# Mutating a minibinder against a Demequina TfoX/Sxy family protein

The binder covered a patch of strands and loops on a TfoX/Sxy family protein from Demequina, where nonpolar and aromatic side chains lay beside lysines and arginines. All structures and binding outcomes here were computed, not measured.

Target sequence: MSTSPETIAYLLEQLEPLEASAKPMFGEYCLYFDDKVVGFVCDDTMLFSPTTASDGLPEAEAYPGSKMYRVVDADLLEDSQRLRDLVTATAALRPARKPRAKRPAKS

Starting binder: SVEEVLDGQDRMIERLLADDLSQYSPNSRVSREYRRYKRRLRKAKTARERRRAQKARMNFIRDTFPNVDEDLLDVLEDLFGLDDDQ

Backbone model:
């Protein structure tokens, strides 16, 4: 299972002008917008973190053993305005990143 | 199945920690503690016990491997559903 660099490049182009970013992770990618995880790209497939914004989309594991995420099919991938709206809404509905996740004494 | 979920979570953690874990002998305290968490997860009888064990493992990882990418650990907690109880 892996995601090609071409797939992630295309996805980020579809999301312009949103300042979304992707962090490589084990041959796949974690997607960020507005300093939040909004989803993943696994096996060349975009998945949204589950929020009410993506209710109605099919569900799948992002990795074997993960919780369920919301699947972007080919038609949705090509609908750049709806894709951008879902990224924005997903980020807005996710909690702020936790400031206390780190140990106090490390850098 | 629960075992398949736990195996998947182990694989994700072990891919993140591959270099860190390989620095330790199988008989080291670190390797033994890591295996103890894997057993604790499999012995848990309820989802609550498994979630507590997994959170404890993530804390052990943070405490033991200071160079590990904290953002990736946060991503793993998201993938494992550890933040969904809030």
């Amino acid at each position: 299972m892996s995601t090609s660099p071409e797939t992630i490049a295309y996805l980020l182009e579809q999301l312009e002008p949103l300042e979304a970013s992707a962090k490589p992770m084990f041959g796949e990618y974690c997607l960020y917008f507005d300093d939040k995880v909004v989803g993943f790209v696994c096996d060349d497939t975009m998945l949204f973190s589950p929020t009410t914004a993506s209710d109605g989309l099919p569900e799948a594991e992002a990795y074997p053993g993960s919780k369920m995420y919301r699947v972007v099919d080919a038609d949705l991938l090509e609908d750049s305005q709806r894709l951008r709206d879902l990224v924005t809404a997903t980020a807005a509905l996710r909690p702020a990143r936790k400031p206390r996740a780190k140990r106090p004494a490390k850098s | 199945s629960v075992e398949e979920v736990l195996d998947g979570q182990d694989r994700m953690i072990e891919r993140l920690l591959a270099d860190d874990l390989s620095q330790y002998s199988p008989n080291s305290r670190v390797s033994r503690e890591y295996r103890r968490y894997k057993r604790r997860l499999r012995k848990a009888k309820t989802a609550r016990e498994r979630r507590r064990a997994q959170k404890a493992r993530m804390n052990f990882i943070r405490d033991t491997f200071p160079n590990v990418d904290e953002d990736l650990l946060d991503v793993l907690e998201d993938l494992f559903g550890l933040d969904d109880d809030q």

The 86-residue binder initially laid helix 5 across target M25, C30 and F40, and helix 1 against target F26, Y63 and G65. Each trial mutated the parent sequence, meaning the best design so far.

## Trial 1: M12E

M12, in helix 1, rested against target Y63. The M12E variant's predicted affinity sank below the parent's. No reliable pose emerged, but a charge probably suited this aromatic contact poorly.

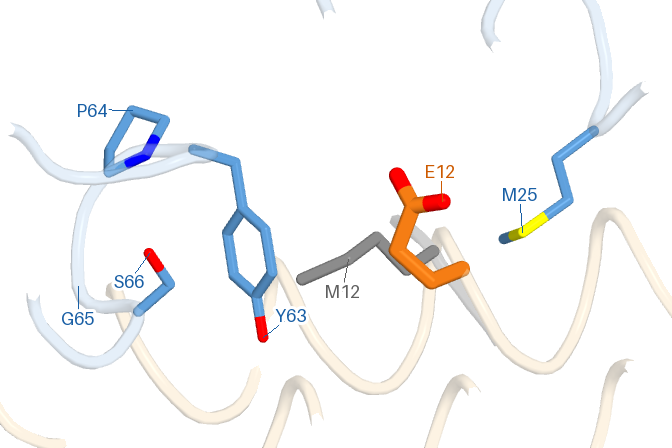
M12E near target M25, Y63 and P64, with the old side chain gray, the new orange and target residues blue. Throughout, dashed lines are the polar contacts of just the one model drawn; the discussion ignores those that don't recur across predictions.

## Trial 2: L72N

L72, in helix 5, lay against target K23 and M25. L72N was predicted to make a tighter binder and was kept. Asparagine retained the M25 contact and hydrogen-bonded to K23, suggesting that an amide better suited the lysine.

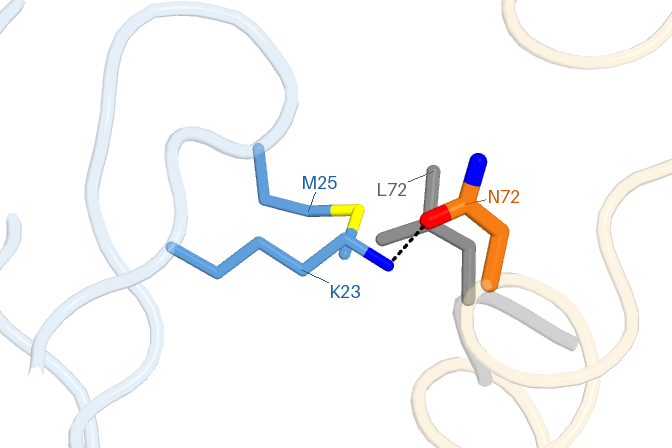
L72N beside target K23 and M25.

## Trial 3: V68W and D78W

Loop residue V68 made a backbone hydrogen bond to target R103; D78, in helix 5, formed salt bridges with target K67 and R94 and hydrogen-bonded to Y69. The affinity prediction was a steep decline from the parent. The binder could not be placed confidently; lost charge pairing or added bulk may have contributed.

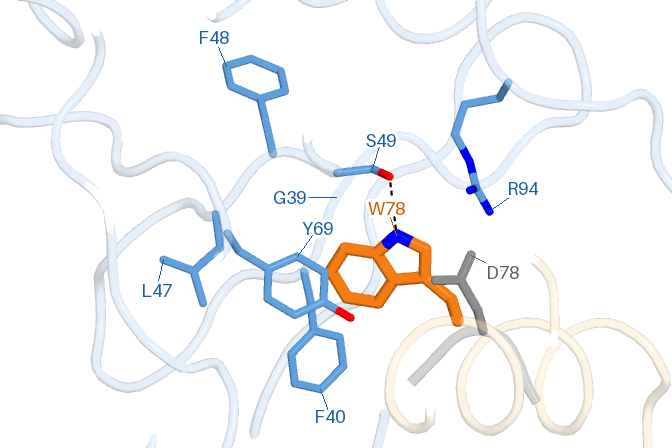
D78W near target F40, Y69 and R94.

## Trial 4: V5S

V5, in helix 1, contacted target G65. The V5S variant's predicted affinity rose, making it the parent sequence. Serine only grazed target E61 and G65, so the contacts left the gain unexplained.

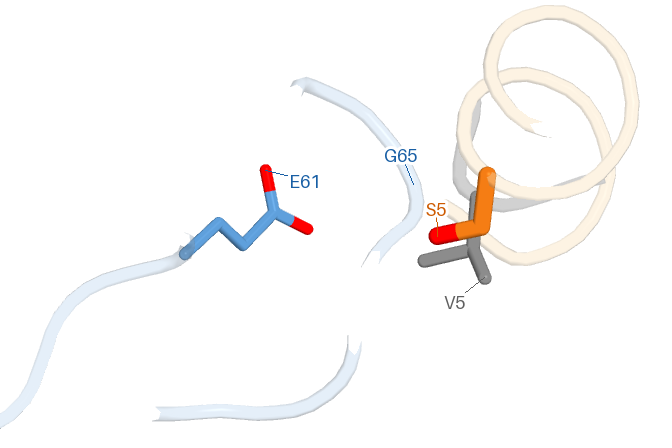
V5S beside target E61 and G65.

## Trial 5: L79H

L79, in helix 5, nestled among target F40, Y63, S66 and Y69. L79H was expected to make a looser binder. Histidine hydrogen-bonded to Y69 but lost Y63, while binder D78 lost its bonds to Y69. This aromatic pocket probably preferred a nonpolar occupant.

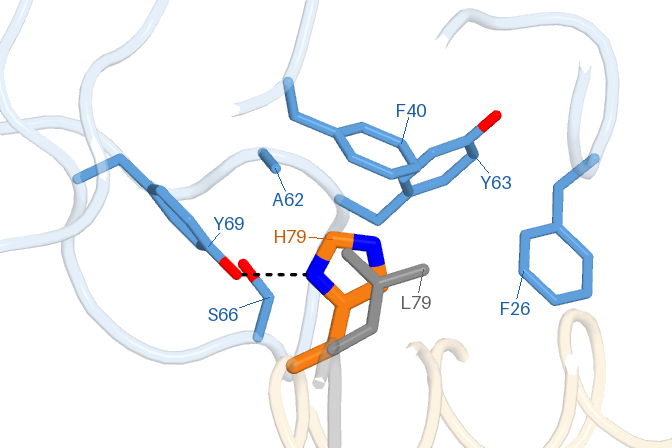
L79H among target F40, Y63, S66 and Y69.

## Trial 6: R62W, G81W and D83W

R62, in helix 4, sat near the like-charged target R100. In the tail, G81 grazed target K67, and D83 paired with K67 and R94. The affinity prediction was a decline. The tryptophans found contacts including target R100, P50 and R97, but the binder shifted and its N72 left target M25, perhaps to accommodate their bulk.

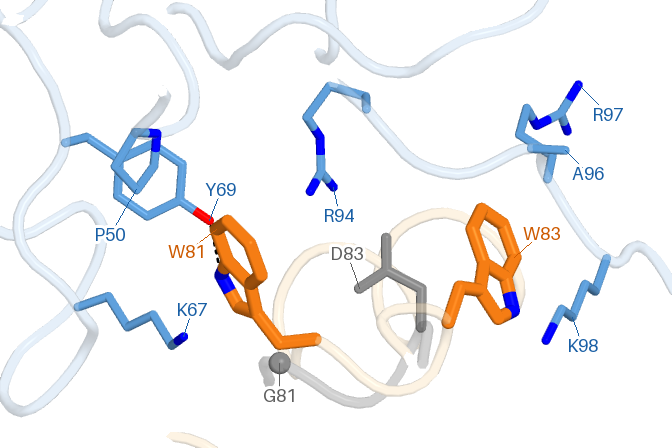
D83W and G81W near target P50, K67, R94 and R97.

## Trial 7: E4A, G8T and F80Y

E4 in helix 1 and F80 in helix 5 lacked steady contacts, while G8 brushed target P64. Predicted affinity rose above the parent's, and all three mutations were kept. A4 grazed P64, T8 packed against it, and Y80 hydrogen-bonded to its backbone while contacting target G65 and S66. Together they probably gripped this loop better.

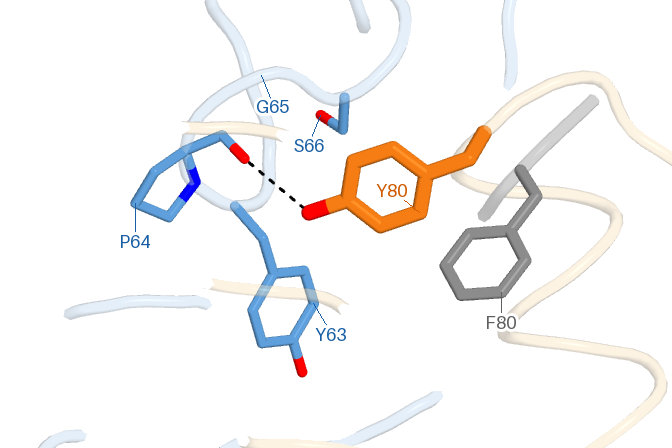
F80Y beside target Y63, P64, G65 and S66.

## Trial 8: Y80H and D83T

Y80 held the target's P64 loop, and D83 now paired with target K98. Y80H with D83T was predicted to make a much looser binder. H80 hydrogen-bonded to target Y63 instead, and T83 only skimmed target R94 and P95. Losing either the loop grip or the salt bridge could have mattered.

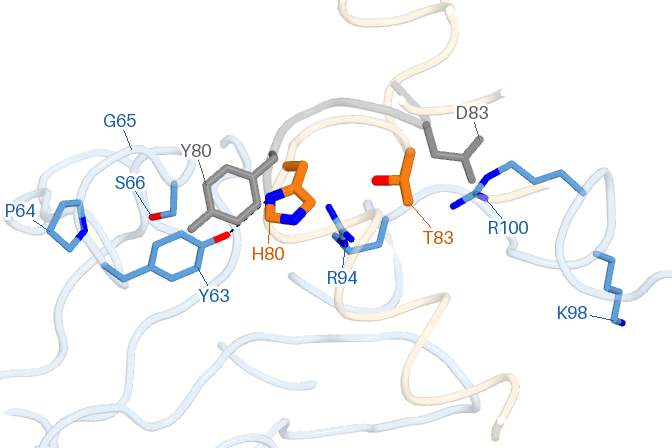
Y80H and D83T near target Y63, P64, R94 and K98.

## Trial 9: R15S and E70L

R15, in helix 1, lightly touched target F26 and G27; E70, in helix 5, grazed target R100. The affinity prediction was an improvement, and both mutations were carried forward. S15 brushed F26, while L70 packed against target R100 and R103, plausibly along their hydrocarbon stems. Neither mutation was tested alone.

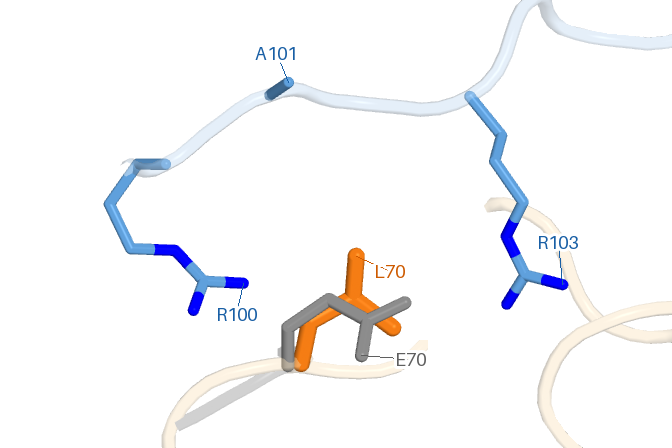
E70L near target R100 and R103, with the old binder laid onto the new pose.

## Trial 10: S5Y

S5 skimmed target P64 and G65. The S5Y variant's predicted affinity sank far below the parent's. Tyrosine found no stable partner, the binder shifted, and its T8 lost target P64. Since serine had also beaten valine, this position seemed to favor a small side chain.

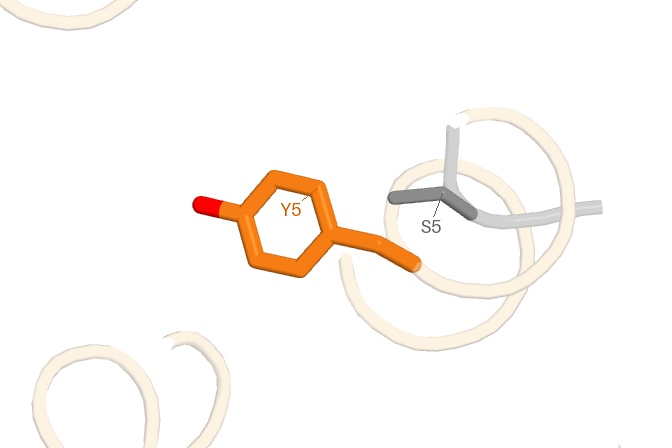
S5Y, with the old binder laid onto the new pose and no target residue close enough to draw.

## Trial 11: F65K

Loop residue F65 made only glancing contact with target R103. F65K was expected to loosen binding. Lysine held no steady contact, and binder D74 lost its salt bridge to target K98. Added positive charge was perhaps unwelcome near this basic stretch.

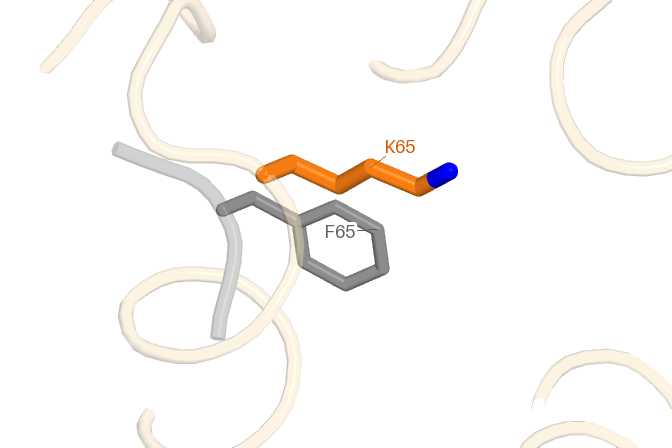
F65K, with no target residue close enough to draw.

## Trial 12: A4L

A4 grazed target P64. The affinity prediction for A4L showed little departure from the parent, which was retained. Leucine packed against P64, but binder V75 lost target C30, possibly offsetting the gain.

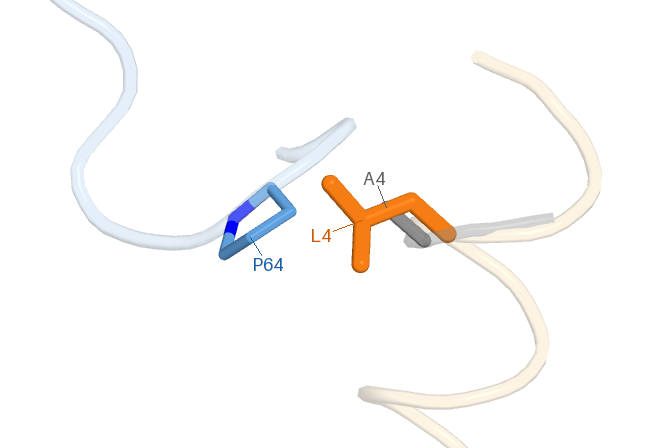
A4L beside target P64.

## Trial 13: D69P, L76E and Y80F

Loop residue D69 paired with target K23; in helix 5, L76 touched target F26 and Y80 hydrogen-bonded to target P64. Predicted affinity fell far below the parent's, with no dependable pose. Removing a salt bridge, charging a nonpolar contact and deleting a bonding hydroxyl were all plausible causes.

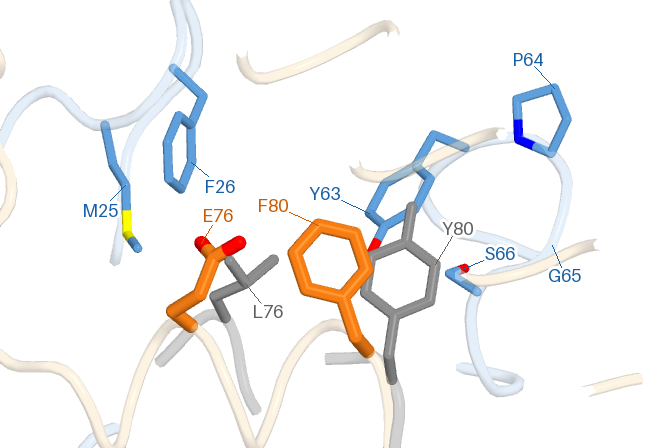
Y80F and L76E near target F26, Y63 and P64.

## Trial 14: T8L, R62K and V75A

T8 contacted target Y63 and P64, R62 made a backbone bond to target R103, and V75, in helix 5, covered target M25, C30 and F40. The mutations were predicted to make a much looser binder. L8 and A75 kept those partners, but K62 only grazed target R100. The binder shifted, losing its N72 bond to target K23 and its L76 contact with target F26, which may explain the drop.

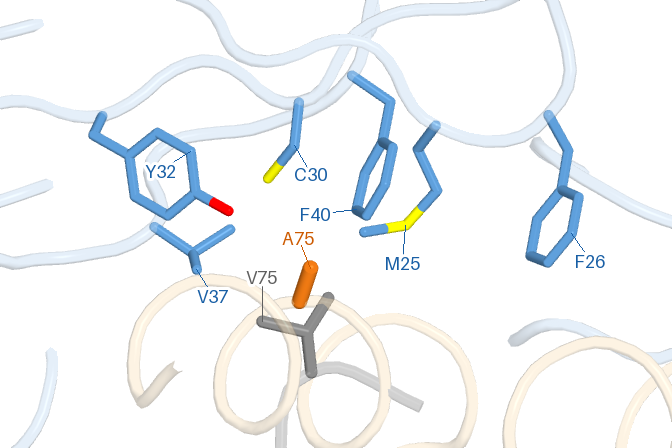
V75A among target M25, F26, C30 and F40.

## Trial 15: V75A

V75, seated on target M25, C30 and F40, was now mutated alone. The affinity prediction was a decline. Alanine lost C30, probably underfilling the patch. The larger fall in trial 14 suggested that T8L, R62K or both had added harm there.

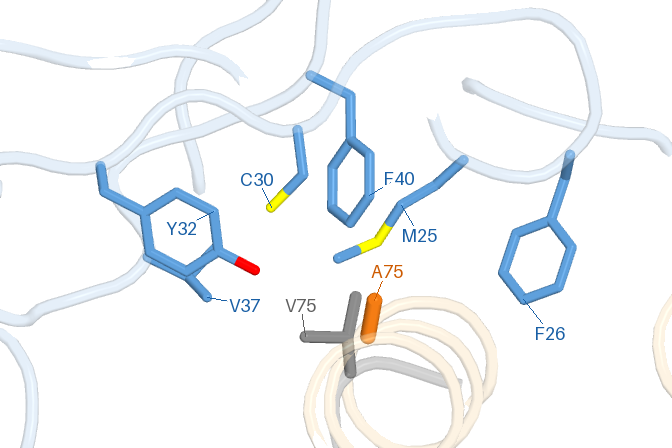
V75A near target M25, C30, Y32 and F40.

## Trial 16: N72Q, V75N and D78F

N72 hydrogen-bonded to target K23, V75 covered the nonpolar patch, and D78 paired with target K67 and R94. The variant's predicted affinity sank far below the parent's. Q72 bonded to target P24's backbone instead, N75 bonded to target Y32, and F78 lay against target S49, Y69 and R94. These contacts apparently could not replace the lost salt bridges and nonpolar fit.

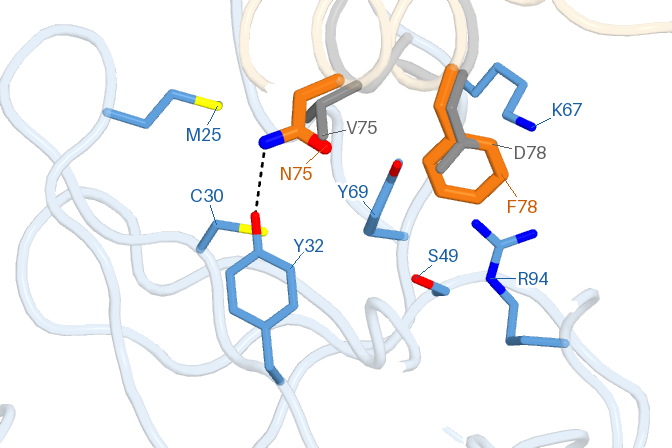
V75N and D78F near target Y32, K67, Y69 and R94.

## Trial 17: L79I

L79 sat among target F26, F40, Y63 and Y69. L79I was predicted to bind about as tightly, so the parent stayed. Isoleucine lost Y69 but kept the other rings and a backbone bond to target K67, apparently an adequate nonpolar substitute.

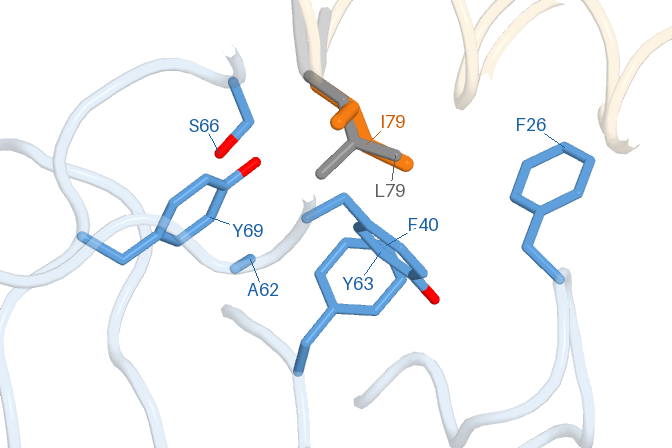
L79I among target F26, F40, Y63 and Y69.

## Trial 18: T8N, R62Q and L79D

T8 touched target Y63 and P64, R62 bonded to target R103, and L79 filled the aromatic pocket. The affinity prediction was a steep decline, without a trustworthy pose. Burying aspartate in the pocket was a likely cause, though it was not tested alone.

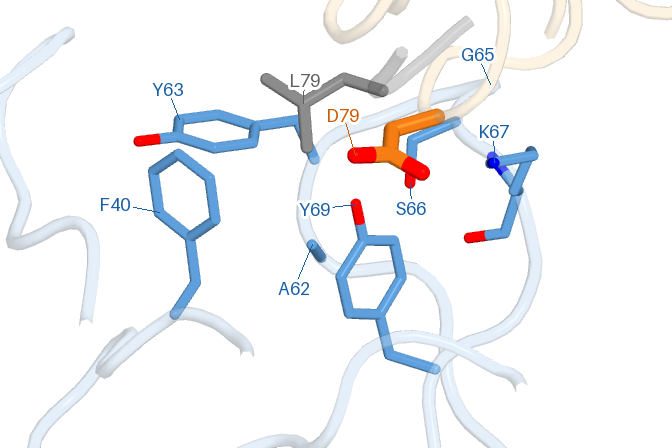
L79D near target F40, Y63 and Y69, with the variant laid onto the earlier design's pose.

## Trial 19: T8V, D71I and V75L

T8 met target Y63 and P64; in helix 5, D71 paired with target R97 and V75 covered the nonpolar patch. Predicted affinity dropped below the parent's. V8 and L75 kept their partners, while I71 traded the salt bridge for packing against target K23. That trade, or crowding by leucine, may have been responsible.

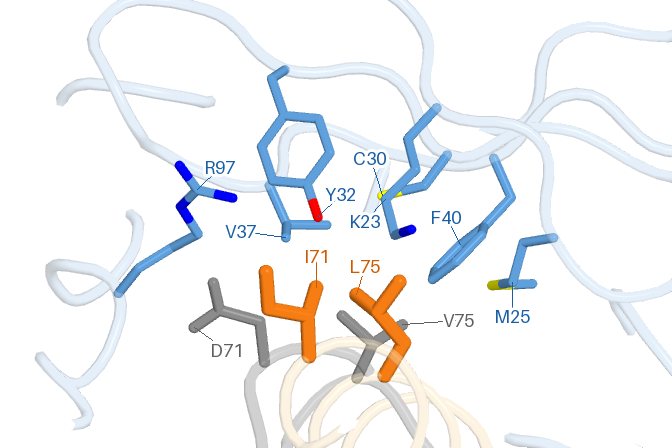
V75L and D71I near target K23, M25, F40 and R97.

## The final design

The best design came from trial 9 and carried E4A, V5S, G8T, R15S, E70L, L72N and F80Y. It was predicted to bind far better than the start, with a confidently modelled interface.

Final sequence: SVEASLDTQDRMIESLLADDLSQYSPNSRVSREYRRYKRRLRKAKTARERRRAQKARMNFIRDTFPNVDLDNLDVLEDLYGLDDDQ

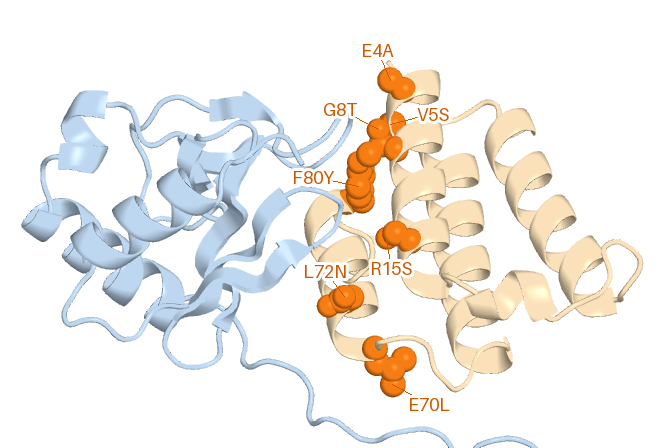
The final complex, with the target pale blue, the binder pale orange and side chains that differ from the start as orange spheres.

## What this target wanted from a binder

The predictions favored a nonpolar center on helix 5: valine at 75 over target M25, C30 and F40, leucine at 76 against target F26, and leucine or isoleucine at 79 in the aromatic pocket. Helix 1 extended this surface with M12 and L16.

Around that center, they favored asparagine at 72 for target K23, and the best design kept aspartates at 69, 71, 74 and 78 opposite lysines and arginines. Near the target's P64 loop, they favored a small serine at 5, threonine at 8 and tyrosine at 80, while leucine at 70 met target R100 and R103. Support for those last three came only from combined mutations.

The predictions disfavored negative charge at 12, positive charge at 65, bulk at 5, alanine at 75 and histidine at 79. Every combination that removed a salt-bridging aspartate also fared worse, even when it made new contacts.